The site on this bacterial CoA-binding domain-containing protein poses a mixed chemical problem. Its loops and helices place hydrophobic side chains close to lysines, arginines and glutamates, so a binder has to cover greasy surface while accommodating the charges around it. The binder here was a nanobody of 116 residues.

Target sequence: MENLVEDFLKQKRFAVAGSFRNESKYAYKILKTLIKKGYEVFPVNPRMSEVEGKACYKTISDIPYSVDVVNIVTPPLITEGILKECLQKGIKRVWLQPGAESEAAIKFCHDNDIKVIYSMCVMLESLKEERHL

Starting nanobody: EVKLVESGGGLVQPGGSLRLSCAASGSSFTFLIMGWYRQTPGKQRDLVADIFSTGLITYGDSVKGRFTISRDNTKNTVYLQMNSLKPEDTAVYYCYGILDYEAVYWGQGTQVTVSS

The predicted pose of the binder on its target:
Amino acid sequence: MENLVEDFLKQKRFAVAGSFRNESKYAYKILKTLIKKGYEVFPVNPRMSEVEGKACYKTISDIPYSVDVVNIVTPPLITEGILKECLQKGIKRVWLQPGAESEAAIKFCHDNDIKVIYSMCVMLESLKEERHL
Amino acid sequence: EVKLVESGGGLVQPGGSLRLSCAASGSSFTFLIMGWYRQTPGKQRDLVADIFSTGLITYGDSVKGRFTISRDNTKNTVYLQMNSLKPEDTAVYYCYGILDYEAVYWGQGTQVTVSS
């Protein structure tokens, strides 16, 4: 809920798993937004080596640093595969973007004590938190 | 064009065994994940088993201990050894593969029928 969103957005190291083929892709937009917000961001895609001047890792497991939050922007069956890697790496926080979630993915997170946010856009929520009125 | 082609299905008696194979063609890249789903009429596809290129394996609860998945990364081929088959294992078995984060690839399916 809001406390969970606050917990995730106060973290420092984010992975973004998705397509970065062009700037119209939601994973690409999320990547750029999180970089602009000052997070340390690790793009993840099995077919790319670089995006936005950052090394792009083939899998979650290939990231040589600790990761606080994994943002997943993939079709649901691919999400379910990525979550198995997240568990193996000891990831405790995952954010399933709209369209990436499934009942199986959410259940997997709950069964393995992984905090999960779903049906909410990280890009929009990060902008709300830094709103200046 | 990336294609997945299943083989090895058929009719078998309860307690029997079958070995399924699925070969990918049309890509020189190793699939990140290969595996099997199965479907009975009117139901959703259920995960049977899958295996990462790194060797990480998942089995569906109903097949644990009876089925064994393996793969050959150099051939982009996945195998499913099905032992102690039950009538409840009767289904169309679909090979699936994940090459990138854009799409899931599916085979055409192979029928497995377990009946006396």

All structures and outcomes here were computed, so read any effect on binding as a prediction rather than a measurement. Numbering is sequential along each chain and follows no antibody scheme.

### Variant 1: positions 33 and 54

The first mutations were Ile33 to Tyr in CDR1 and Thr54 to Asn in CDR2. Ile33 had only grazed the target's Gly81, and Thr54 had no lasting contact.

The variant came out behind the starting design in the prediction. Tyr33 lay against Gly81 and hydrogen-bonded to its backbone and to target Glu85, while Asn54 made no stable contact. These added bonds do not explain the loss.

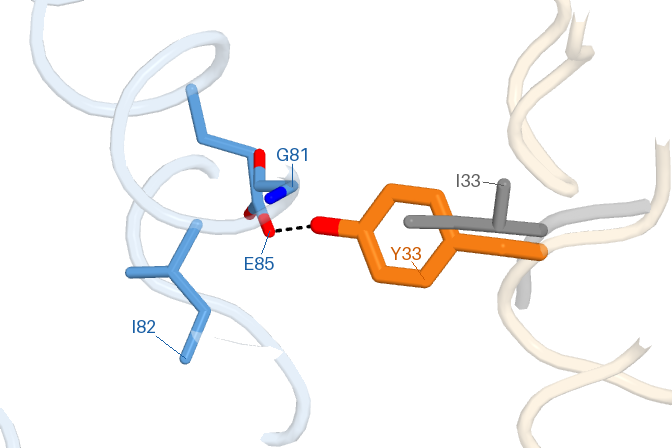
Ile33 to Tyr near target Gly81, Ile82 and Glu85, with the old side chain gray, the new one orange and the target's residues blue. Here and below, any dashes link polar atoms that lie close in one sampled model; the text counts only contacts that most of the models share.

### Variant 2: positions 101 and 104

In CDR3, Tyr101 to Arg came with Val104 to Lys. Tyr101 had nestled among target Ala17, Gly18, Val44, Asn45, Pro46, Thr74, Ile78 and Ile82, and Val104 had rested on Leu77 and Ile78.

Predicted affinity decreased sharply, and the model found no reliable binding position. Both mutations put positive charge against largely nonpolar surface, which probably carried a high cost in lost hydration.

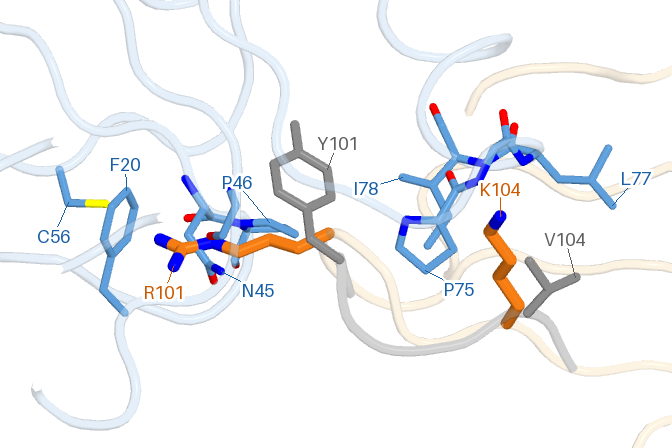
Tyr101 to Arg and Val104 to Lys, laid onto the earlier design's pose, near target Gly18, Asn45, Pro46, Leu77 and Ile78.

### Variant 3: positions 56 and 100

Next came Leu56 to Thr in CDR2 and Asp100 to Ile in CDR3. Leu56 had lain against target Lys84 and Gln88, and Asp100 against Arg47.

The modelled interface deteriorated badly, leaving the placement uncertain. Threonine may have been too short to cover the nonpolar stems of Lys84 and Gln88, and isoleucine offered Arg47 no polar partner.

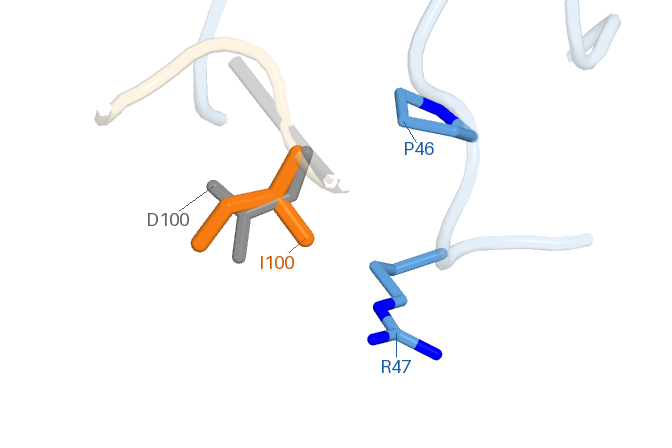
Asp100 to Ile beside target Pro46 and Arg47.

### Variant 4: positions 32 and 103

This variant combined Leu32 to Asn in CDR1 with Ala103 to Leu in CDR3. The old residues had merely brushed target Thr59 and Ile78, respectively.

By the model, it was far less likely to bind. No dependable arrangement emerged, and such light original contacts give little clue why.

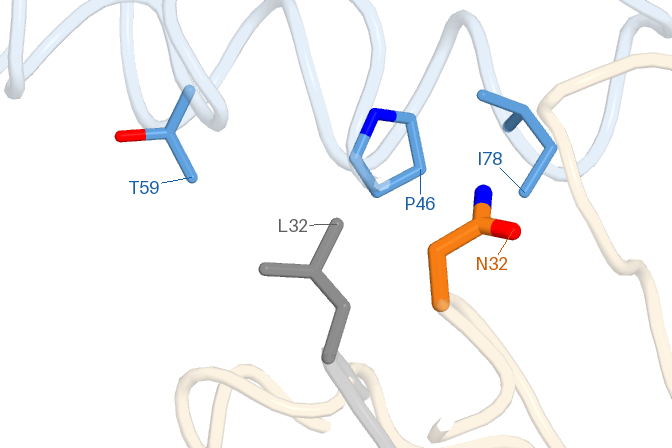
Leu32 to Asn near target Pro46, Thr59 and Ile78.

### Variant 5: positions 29 and 56

Phe29 to Glu in CDR1 was paired with Leu56 to Asn. Phe29 had leaned on target Arg47, and Leu56 on Lys84 and Gln88.

The result was a large predicted loss, with no trustworthy docking. Glutamate is a natural partner for arginine, so the short, polar Asn56 was the likelier problem, although the pair did not isolate it.

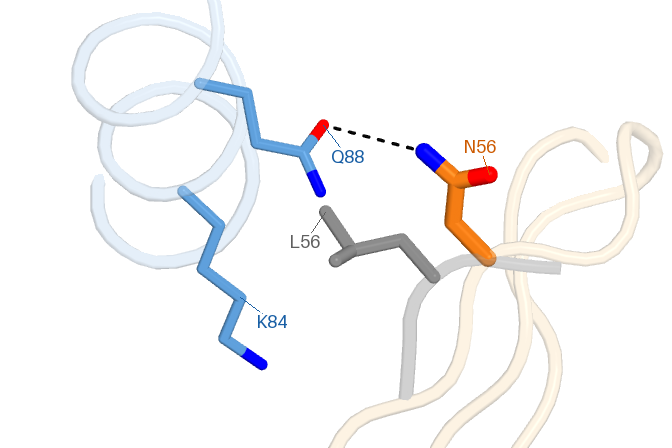
Leu56 to Asn beside target Lys84 and Gln88.

### Variant 6: positions 52 and 103

Here the mutations were Phe52 to Tyr in CDR2 and Ala103 to Asn. Phe52 had covered Gly81, Lys84 and Glu85 on a target helix, while Ala103 skimmed Ile78.

This pair fell far behind in the prediction, and the model could not place it with confidence. The added hydroxyl may have fitted poorly against the helix, but Asn103 could also have been responsible.

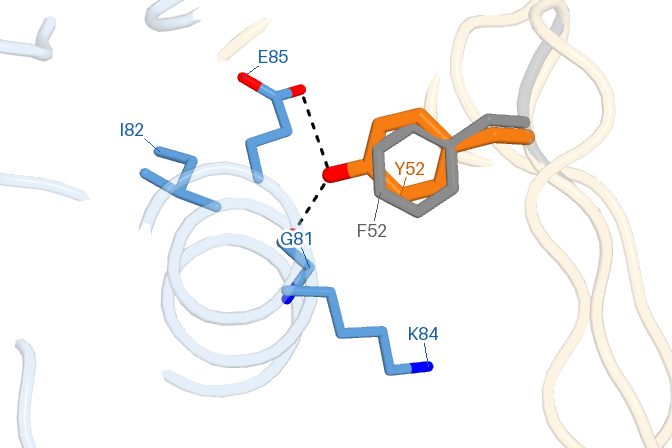
Phe52 to Tyr near target Gly81, Ile82, Lys84 and Glu85.

### Variant 7: positions 29 and 56

Phe29 to Asp and Leu56 to Arg replaced the side chains that had met target Arg47 and the Lys84 and Gln88 pair, respectively.

Predicted affinity decreased steeply, with no settled position on the target. Arg56 would have brought positive charge close to Lys84, a plausible penalty, while the effect of Asp29 remained unknown.

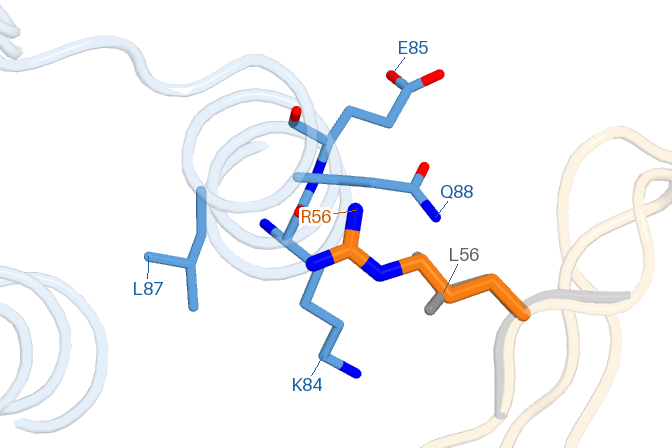
Leu56 to Arg, laid onto the earlier design's pose, near target Lys84, Glu85, Leu87 and Gln88.

### Variant 8: positions 52 and 102

Phe52 to Leu accompanied Glu102 to Asn in CDR3. Phe52 had spanned target Gly81, Lys84 and Glu85. Glu102 had hydrogen-bonded to Ser19 and formed salt bridges with Arg21 and Lys25.

The modelled interface deteriorated greatly. Leu52 kept only Glu85, and Asn102 just brushed Ser19, Pro75 and Ile78, although binder Leu32 reached Pro46. Losing both the ring's coverage and the charge pairing probably explains the drop.

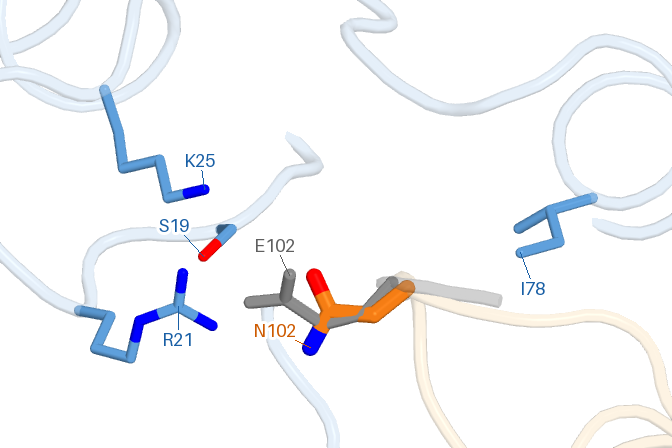
Glu102 to Asn near target Ser19, Arg21, Lys25 and Ile78.

### Variant 9: positions 102 and 104

The mutations were Glu102 to Gly and Val104 to Leu. Glu102 had engaged target Ser19, Arg21 and Lys25, and Val104 had sat on Leu77 and Ile78.

A heavy predicted loss followed, and the binding position became unreliable. Glycine removed the carboxylate and may have loosened CDR3. That seems the likelier cause, though the larger Leu104 cannot be cleared.

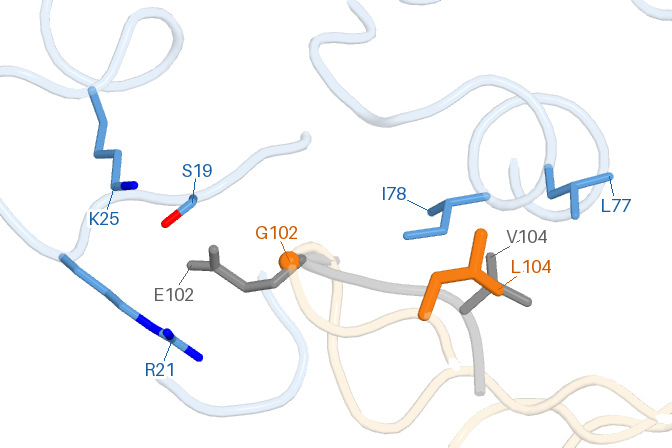
Glu102 to Gly and Val104 to Leu near target Ser19, Arg21, Lys25, Leu77 and Ile78.

### Variant 10: positions 58 and 103

Thr58 to Tyr in CDR2 came with Ala103 to Glu. Thr58 had touched target Lys84, and Ala103 had grazed Ile78.

The variant came out ahead in the prediction and became the best design so far, carrying both mutations forward. Tyr58 still met Lys84, and Glu103 still only grazed Ile78, so the contacts do not explain the gain. A ring may cover the lysine's stem better, or extra negative charge may suit the basic site.

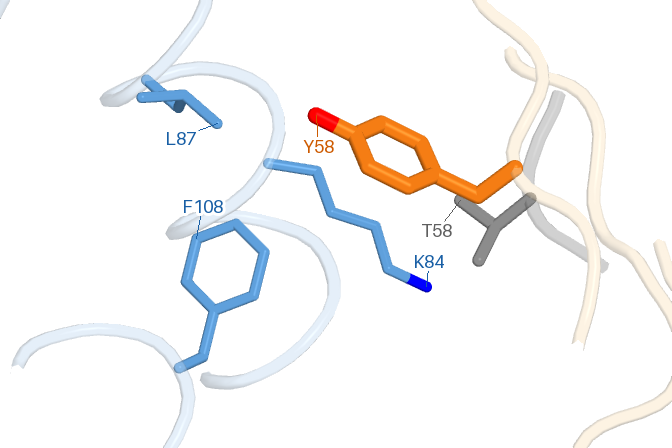
Thr58 to Tyr near target Lys84, Leu87 and Phe108.

### Variant 11: positions 50 and 56

On that background, CDR2 received Asp50 to Met and Leu56 to Trp. Asp50 had formed a salt bridge with target Lys84, and Leu56 had contacted Lys84, Glu85 and Gln88.

The model rated this variant much less likely to bind. Met50 lay on Gly81, and Trp56 kept Lys84 and Gln88. Binder Phe52 lost Gly81 and Lys84, and Val104 lost Leu77. Binder Leu32 gained Pro46, and Tyr37 hydrogen-bonded to Glu80. The missing salt bridge and bulky indole may together have unsettled the fit along the helix.

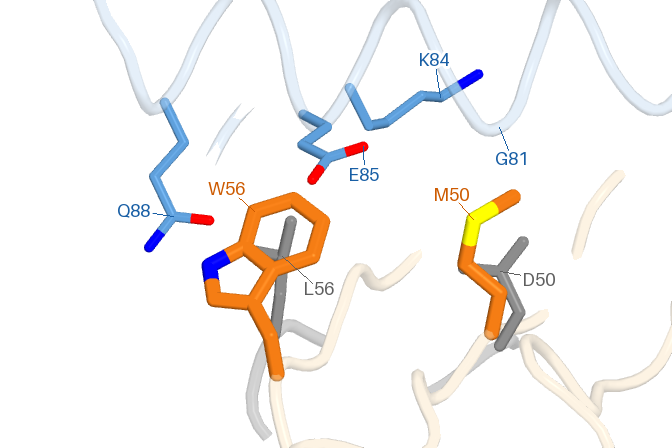
Leu56 to Trp and Asp50 to Met near target Gly81, Lys84, Glu85 and Gln88.

### Variant 12: positions 56 and 100

Leu56 to Met was tried with Asp100 to Thr. Leu56 had covered target Lys84, Glu85 and Gln88, while Asp100 now only skimmed Pro46, Arg47 and Ile78.

Predicted affinity was essentially unchanged, and neither mutation was kept. Met56 preserved leucine's contacts, Thr100 rested on Arg47, and binder Leu32 reached Pro46. Methionine's similar size and nonpolar character probably made it a fair substitute, and position 100 apparently did not require a charge.

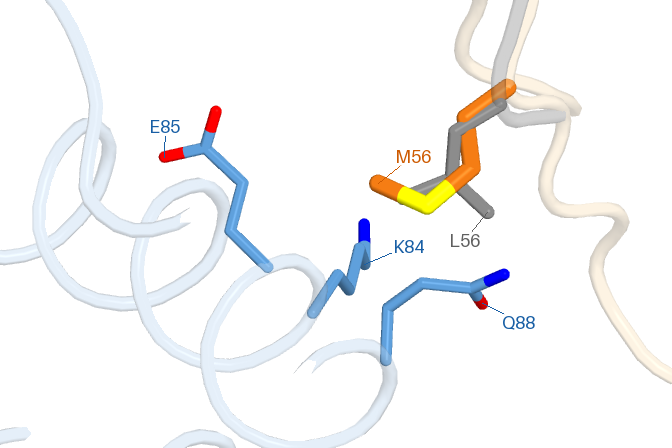
Leu56 to Met beside target Lys84, Glu85 and Gln88.

### Variant 13: positions 32 and 98

Leu32 to Val and Ile98 to Val shortened side chains in CDR1 and CDR3. Leu32 had lightly touched target Thr59, and Ile98 had pressed against Ile78.

The modelled interface improved, and both mutations entered the best design so far. Val32 settled on Pro46 and Val98 retained Ile78, though binder Val104 lost Leu77. Smaller side chains that stayed hydrophobic may have let the loops sit closer, but neither can be credited alone.

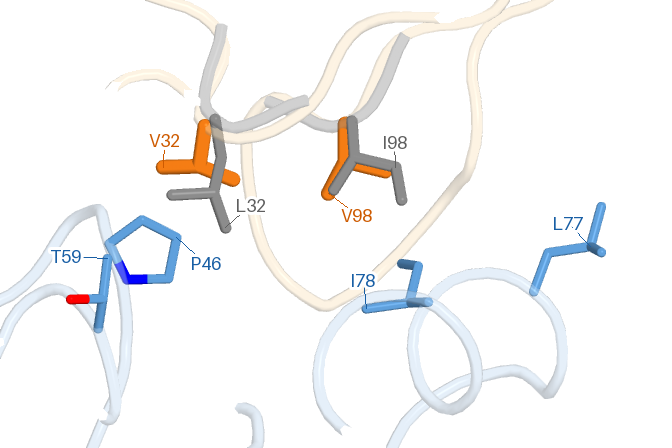
Ile98 to Val and Leu32 to Val near target Pro46, Thr59, Leu77 and Ile78.

### Variant 14: positions 29 and 30

CDR1 then received Phe29 to Glu and Thr30 to Glu. Phe29 had rested on target Arg47, and Thr30 had no persistent partner.

This was a predicted gain over the best design so far, and both were carried forward. Glu29 stayed against Arg47 and added a salt bridge to it, while Glu30 paired with Lys58. Binder Tyr96 and Val104 also made contact with Leu77. Matching charges probably helped. Glu29 had also appeared in variant 5, which points further toward Asn56 as the problem there, although the backgrounds differed.

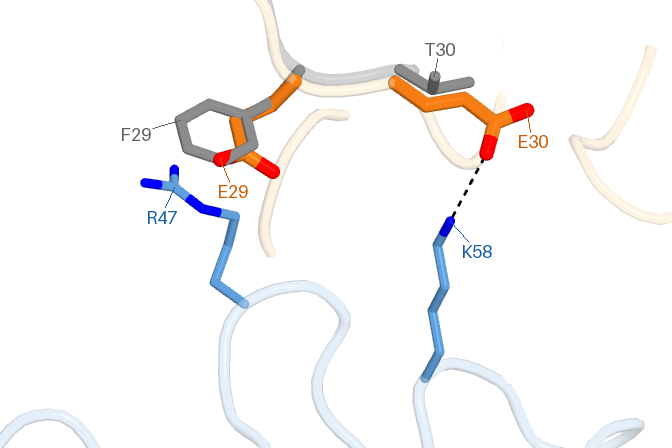
Phe29 to Glu and Thr30 to Glu beside target Arg47 and Lys58.

### Variant 15: positions 33 and 56

Ile33 to Gln was combined with Leu56 to Arg. Ile33 by now sat against target Gly81, and Leu56 against Lys84, Glu85 and Gln88.

The variant landed far behind in the prediction and was dropped. Gln33 only brushed Leu77, Ile78, Gly81 and Ile82. Arg56 hydrogen-bonded to Gln88 but left Lys84 and Glu85. Binder Tyr58 gained a hydrogen bond to the Lys84 backbone and lost a contact it had acquired with Phe108. The new bonds apparently did not repay the lost nonpolar packing.

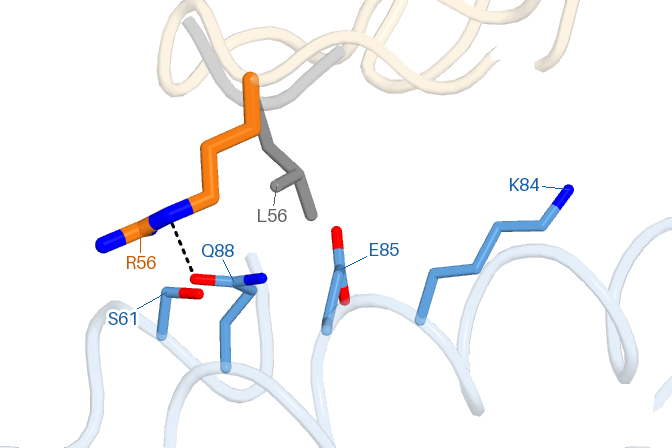
Leu56 to Arg near target Ser61, Lys84, Glu85 and Gln88.

### What this target wants from a binder

The best design overall was variant 14, carrying Phe29 to Glu, Thr30 to Glu, Leu32 to Val, Thr58 to Tyr, Ile98 to Val and Ala103 to Glu. It came out far ahead of the start in the prediction, with a confidently modelled interface.

Final nanobody: EVKLVESGGGLVQPGGSLRLSCAASGSSEEFVIMGWYRQTPGKQRDLVADIFSTGLIYYGDSVKGRFTISRDNTKNTVYLQMNSLKPEDTAVYYCYGVLDYEEVYWGQGTQVTVSS

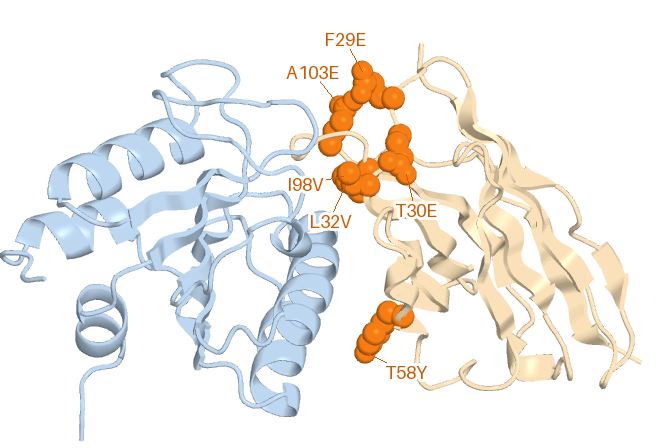
The whole final complex, with the target pale blue, the binder pale orange and the side chains that differ from the start as orange spheres.

Mutations always came in pairs, so preferences at single positions are inferences. The predictions favor a nonpolar core, with binder Tyr101 in the pocket around target Val44, Pro46, Ile78 and Ile82. Binder Tyr37, Tyr96, Val98, Val104 and Trp106 covered the Leu77 and Ile78 patch, and compact Val32 met Pro46.

Along the target helix from Gly81 to Gln88, they favor Ile33, aromatic Phe52 and Tyr58, and leucine or methionine at binder position 56. Around the core they favor acidic side chains facing the target's positive charges: Glu102 for Arg21 and Lys25, Asp50 for Lys84, Glu29 for Arg47 and Glu30 for Lys58.

The predictions argue against positive charge at binder positions 101 and 104, against removing the acids at 50 and 102, and against short polar, basic or very bulky residues at 56. They also give little reason to trade a snug hydrophobic contact for an extra hydrogen bond.